Biochemist: Which surface does this 91-residue minibinder cover? Its target is an MmcQ/YjbR family DNA-binding protein from Bacillota.

Target: MQYEEIRAYCLDKQGAMETFPFGDDVAVMKIGNKMFALLSHRDGISHISLKCEPDVSEVLREQYAAIKPGYHLNKRHWNTVELDETIPAEEIIGMVDRSYNLVFKSLKKAEREAISAFKCYR

Starting binder: SDSEKRRKFNALSPEKQREFLRKMREFYLQFLAEFAAEAKLQAVLKGEITDETEVTYTEEELVAKMSDDDAEELEDEMNIYFWALVNRLAQ

Here is the predicted structure of the unmutated complex.
């Protein structure tokens, strides 16, 4: 799955906004004020960092060589996925969904309600 | 790690160390400003104030409003910015 396809998928998530708080070389996808995906390019290879429960993160890293502990992130809660085409697209989509849902659940009730309402009024 | 972070910071010139600290403080304050905007939005949505109400939160008030999840977010963002900034200044 290519960088632009993953970027578009992230932005299609309800309430998702693209920001650049660390510089223009890292695209950060947020809902509310919280990150759910970070997209970057290093050494000619695209990467996406995604939030994940520690137990699931460990299983994913054992299953896929392209999945590493979060790059410059809390390694218990984040994985960094090298987009080298070795991981099926549906797996990457599933990891994006998981990250989005974890972050969405961490939002305050009023924030969650505001995001849910965007779908009705966009 | 904390020890690797300290080593990288200590390797910067004194001028770059001052720039680093200034920029880290600015990033923290920007995070708080965005958090304050969200706090106002939530208060408006709850009907506690109107969009026209002037609200200014102190740093202490904003920190007190942060959930454990908000604090975790701040920690994550500060960690990423640390590495982006220290590596950029070392070039």
């Amino acid at each position: 799955m290519q960088y632009e396809e993953i970027r578009a998928y992230c932005l299609d998530k309800q309430g998702a906004m693209e920001t650049f708080p660390f510089g223009d070389d890292v695209a950060v996808m947020k809902i509310g004020n919280k990150m759910f995906a970070l997209l970057s390019h290093r050494d000619g290879i695209s990467h996406i960092s995604l939030k994940c429960e520690p137990d699931v993160s460990e299983v994913l890293r054992e299953q896929y060589a392209a999945i590493k502990p979060g790059y410059h992130l809390n390694k218990r809660h984040w994985n960094t996925v090298e987009l080298d085409e070795t991981i099926p697209a549906e797996e990457i989509i599933g990891m994006v969904d998981r990250s989005y849902n974890l972050v969405f659940k961490s939002l305050k009730k009023a924030e969650r309600e505001a995001i849910s309402a965007f779908k009705c009024y966009r | 790690s904390d020890s690797e972070k300290r080593r990288k910071f200590n390797a910067l010139s004194p001028e770059k160390q001052r720039e680093f600290l200034r920029k880290m403080r600015e990033f923290y304050l920007q995070f708080l400003a965005e958090f304050a905007a969200e706090a106002k939005l939530q208060a408006v949505l709850k009907g506690e104030i109107t969009d026209e109400t002037e609200v200014t939160y102190t740093e202490e008030e904003l920190v007190a409003k942060m959930s454990d999840d908000d604090a975790e977010e701040l920690e994550d963002e500060m960690n990423i910015y640390f590495w982006a900034l220290v590596n950029r200044l070392a070039q």

Structural biologist: It covers a patch of aromatic and other nonpolar side chains bordered by lysines, using its second and fourth helices. All the structures and outcomes we discuss are computed predictions, not measurements. Each design is compared with the parent, meaning the best one so far.

Biochemist: What does Y81->I do in the binder's fourth helix?

Structural biologist: Predicted affinity falls sharply. Both side chains rest against target F22, but binder E77 loses contact with that ring, and binder D69 with target S106, although binder R88 gains a salt bridge to target D25. A branched side chain may fit here less well than tyrosine.

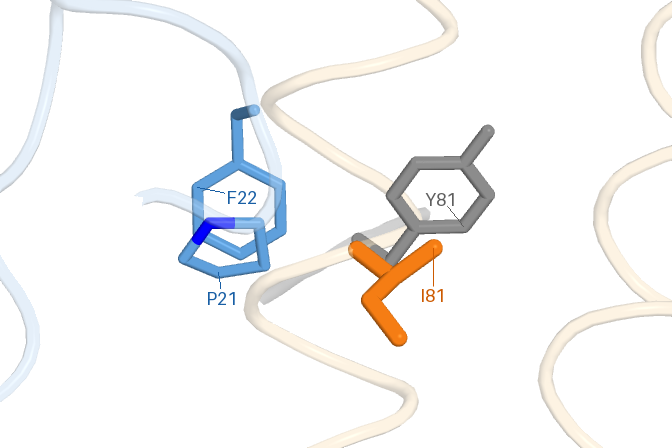
Y81->I beside target P21 and F22, with the old side chain gray, the new one orange and target residues blue. Only one of the repeated predictions is pictured each time, with dashes for its possible hydrogen bonds; the text follows the consensus of the predictions, so the two can differ.

Biochemist: And W83->L, on the same helix?

Structural biologist: It is expected to hurt. Leucine still meets target H72, but binder N79 loses its hydrogen bond to that residue's backbone. A flat ring may support the histidine better.

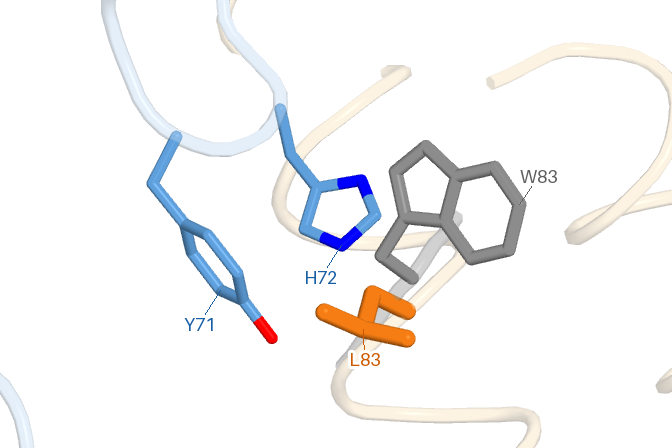
W83->L beside target Y71 and H72.

Biochemist: What about D70->S + Y81->L, also in the fourth helix?

Structural biologist: The pair is predicted to weaken binding greatly. Binder D70 forms salt bridges with target K34 and K108, whereas serine only grazes K34. Leucine keeps the contact with target F22. Losing the charge is a plausible cause, but either replacement could contribute.

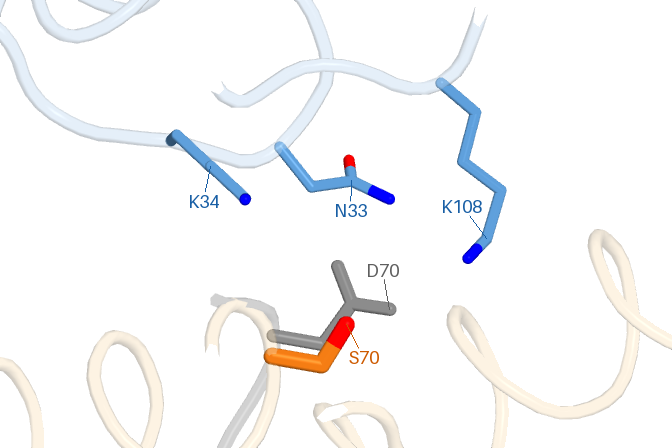
D70->S beside target N33, K34 and K108.

Biochemist: How does E72->F + I80->E fare?

Structural biologist: It is predicted to be very damaging. In the parent, E72 pairs with target K51, and I80 nestles among target F22, M35, L38 and L73. This design cannot be placed reliably, so I can only infer a cost from breaking a salt bridge, burying a charge, or both.

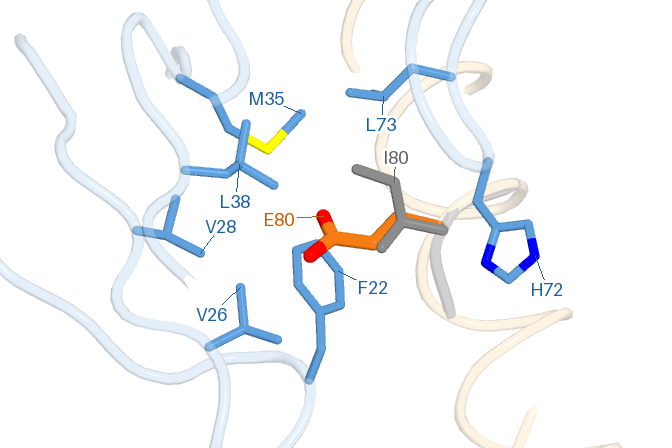
I80->E, laid onto the parent's pose, among target F22, M35, L38 and L73.

Biochemist: What happens with Q42->V, in the second helix?

Structural biologist: Predicted affinity rises, and this becomes the parent. Glutamine hardly reaches target A110 and E111, while valine sits against both, and binder K46 now meets A110 too. A compact nonpolar group seems to suit this target helix, even though binder E72 loses its salt bridge to target K51.

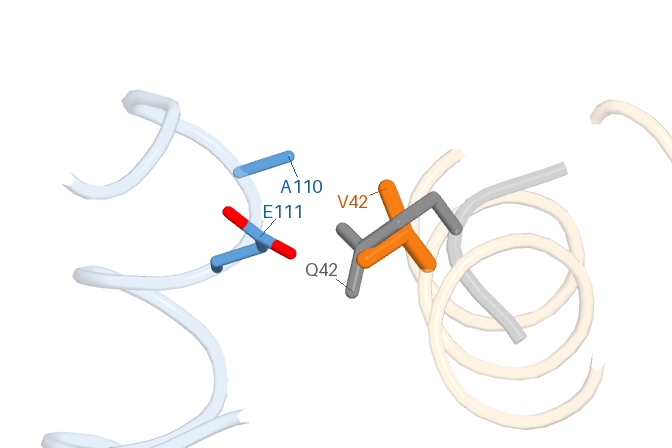
Q42->V beside target A110 and E111.

Biochemist: And S67->N + R88->L?

Structural biologist: Together they are expected to reduce affinity substantially. Binder S67, in a loop, only brushes target K108, while R88 in the fourth helix hydrogen-bonds to the backbone of target F22. Leucine's side chain cannot make that bond, but no dependable complex emerges and the two effects cannot be separated.

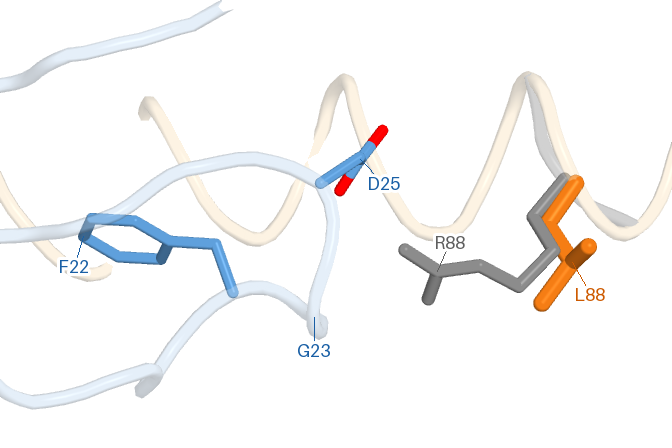
R88->L, laid onto the parent's pose, near target F22, G23 and D25.

Biochemist: What does D69->E do in the fourth helix?

Structural biologist: It is predicted to be tolerated, with no clear gain, so the parent stays. Either acid lies against target S106, which suggests there is room for the extra length.

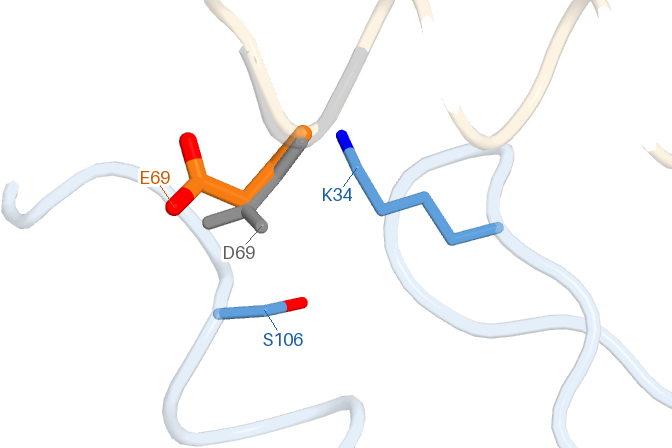
D69->E beside target K34 and S106.

Biochemist: How about W83->F?

Structural biologist: Predicted affinity is about the same, and tryptophan stays. Phenylalanine keeps the contact with target H72, though a backbone hydrogen bond between binder K65 and target K108 disappears. Given the leucine result, an aromatic ring seems to be what counts.

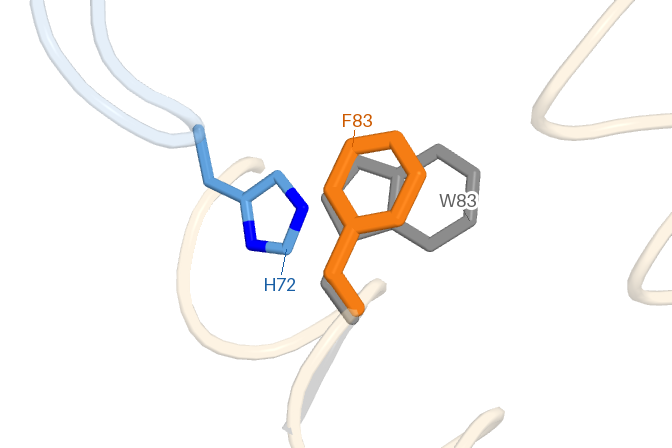
W83->F beside target H72.

Biochemist: And D70->L alone?

Structural biologist: That is expected to hurt badly. Leucine cannot replace the salt bridges to target K34 and K108, and the binder's placement becomes uncertain. This single replacement points to the negative charge as important.

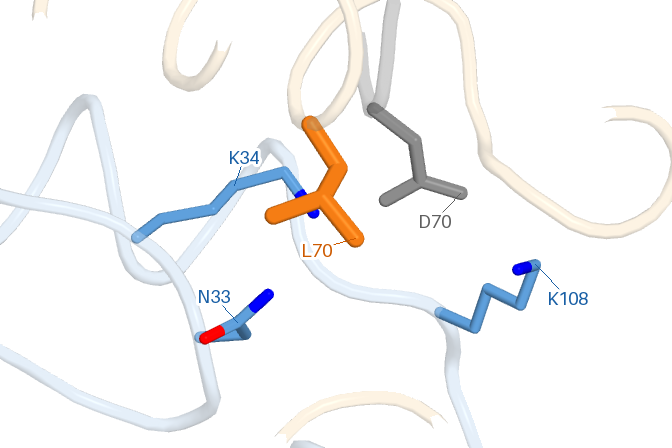
D70->L, laid onto the parent's pose, near target N33, K34 and K108.

Biochemist: What about D70->R?

Structural biologist: Predicted affinity falls steeply, again without a trustworthy arrangement. Arginine puts a positive charge where aspartate pairs with two target lysines, probably turning attraction into repulsion.

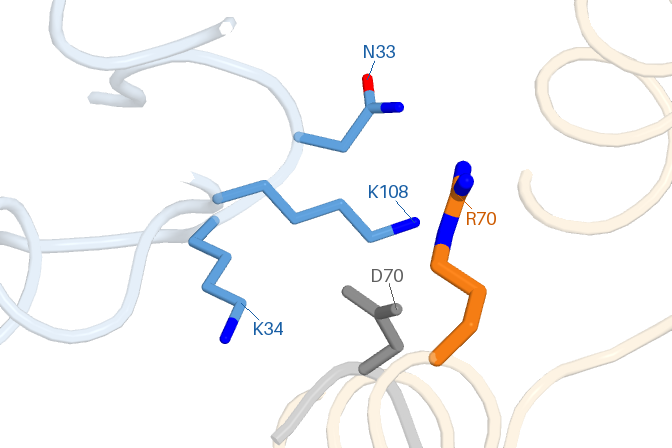
D70->R with target N33, K34 and K108.

Biochemist: What comes of L45->V + Y81->W?

Structural biologist: This design is predicted to weaken binding severely. In the parent, L45 in the second helix contacts target A114 and F118, and Y81 contacts target F22. Valine might fall short, or tryptophan might crowd its neighbors, but the new complex is too uncertain to say.

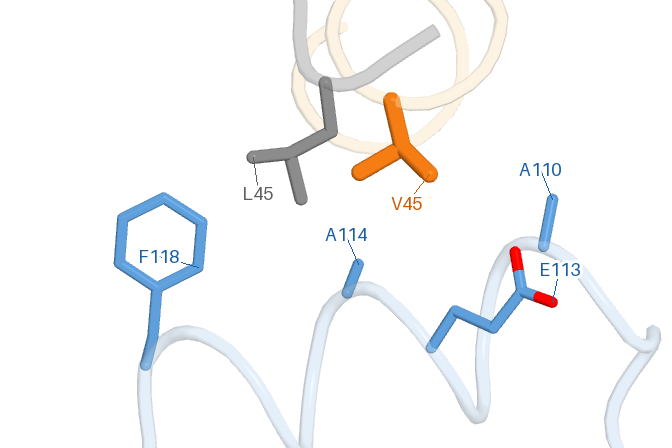
L45->V with target A110, A114 and F118.

Biochemist: And F27->A, in the second helix?

Structural biologist: It is predicted to be highly damaging. The phenylalanine ring covers target P21 and F22, whereas alanine makes no lasting contact. A methyl group is presumably too small to reach this nonpolar loop.

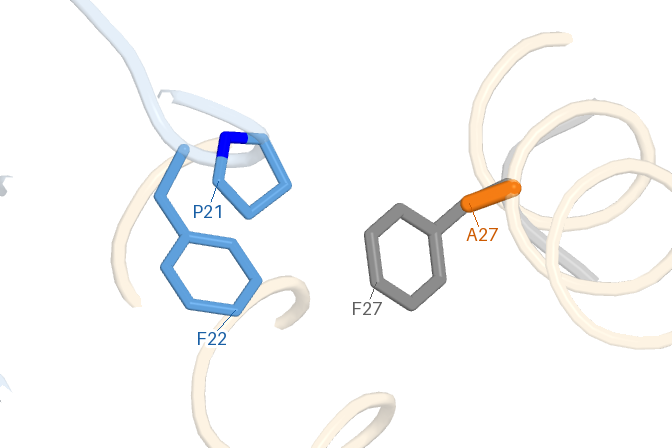
F27->A beside target P21 and F22.

Biochemist: What about F31->S + D76->A, one on each contacting helix?

Structural biologist: Predicted affinity falls a long way. Binder position 31 loses a faint touch on target N33, and position 76 trades a hydrogen bond to target W78 for marginal contact with target M35. Binder E34 and E38 pick up target N33, but binder K65 and D69 lose contacts. The bond to W78 may matter, though this pair does not isolate it.

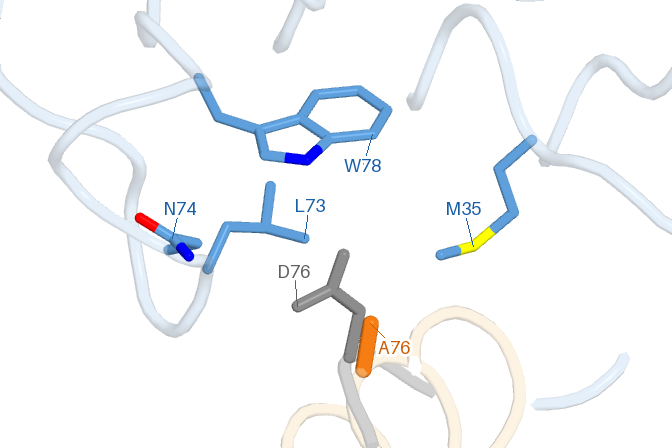
D76->A among target M35, L73, N74 and W78.

Biochemist: How does I80->Y fare?

Structural biologist: It is expected to enhance affinity and is carried forward. Isoleucine contacts target F22, M35 and L73 in this parent. Tyrosine gives up M35 but adds target V26, L38, Y71 and H72, with a backbone-to-backbone hydrogen bond to H72. Binder E72 also regains target K51 and hydrogen-bonds to target H77. The larger ring appears to fill the pocket more completely.

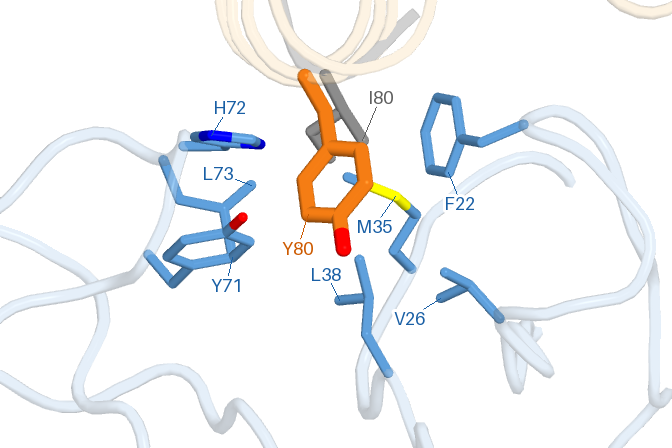
I80->Y among target F22, V26, M35, L38, Y71, H72 and L73.

Biochemist: And E34->D + A39->L, in the second helix?

Structural biologist: The pair is predicted to be advantageous, and both join the parent. Binder position 34 goes from skimming target K30 and N33 to a backbone hydrogen bond with N33. Leucine just reaches target K108, where alanine has no steady contact. Binder E38 gains a salt bridge to that lysine, V42 settles against it, and binder L45 meets target A110. The benefit may be partly indirect, and neither replacement can take sole credit.

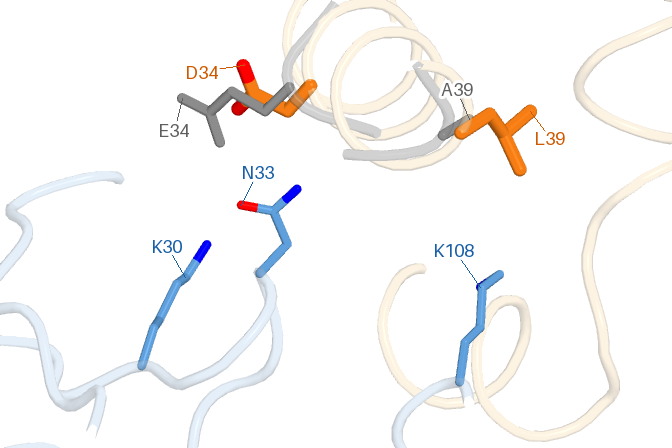
E34->D + A39->L beside target K30, N33 and K108.

Biochemist: What does W83->Y do?

Structural biologist: Predicted binding is essentially unchanged, so the parent stands. Tyrosine leans on target H72 as tryptophan does, consistent with a general preference for aromatic rings.

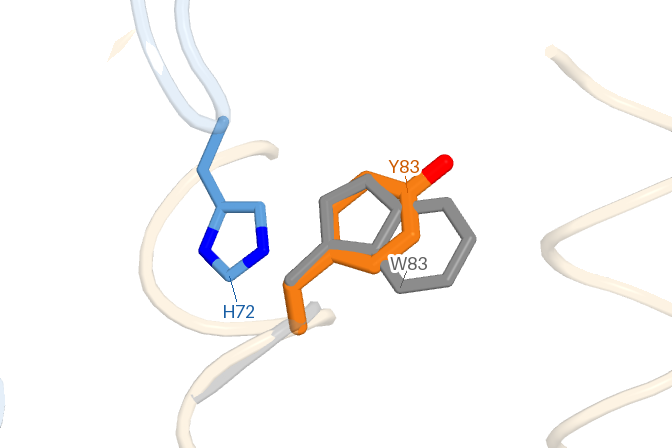
W83->Y beside target H72.

Biochemist: And L39->F + Y80->F?

Structural biologist: They are expected to reduce affinity. Binder F39 makes no steady contact, and F80 stays in the pocket but loses target Y71 and the backbone bond to target H72. The bond from binder D34 to target N33 and the salt bridge from binder E38 to target K108 also go, despite some new packing along the second helix. We cannot blame the missing hydroxyl alone.

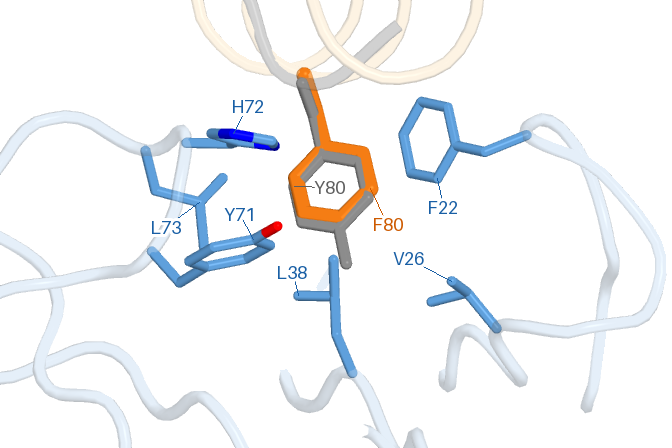
Y80->F among target F22, V26, L38, Y71, H72 and L73.

Biochemist: Which design is best overall?

Structural biologist: The one carrying E34->D + A39->L + Q42->V + I80->Y. Its predicted affinity is far above that of the start, and its interface is modelled with confidence.

Final binder: SDSEKRRKFNALSPEKQREFLRKMREFYLQFLADFAAELKLVAVLKGEITDETEVTYTEEELVAKMSDDDAEELEDEMNYYFWALVNRLAQ

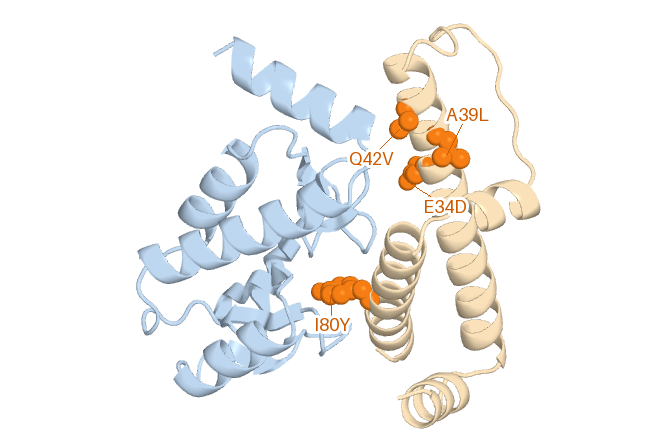
The final complex, with the target pale blue, the binder pale orange and side chains that differ from the start as orange spheres.

Biochemist: So what does this target want from a binder?

Structural biologist: The predictions favor an aromatic center: binder Y80 in the nonpolar pocket, F27 and Y81 against target F22, and tryptophan, phenylalanine or tyrosine at 83 against target H72. Around it they favor acids facing target lysines, most clearly binder D70 with target K34 and K108. Binder E38, E72 and E77 make further modelled salt bridges, and position 69 accepts either acid. On the second helix they favor valine at 42, and D34 together with L39.

They disfavor leucine or arginine at binder position 70 and swapping the rings at 27, 81 or 83 for smaller aliphatic groups. More tentatively, since the evidence comes from paired replacements, they favor keeping binder L45, D76 and R88 and avoiding a buried acid at 80.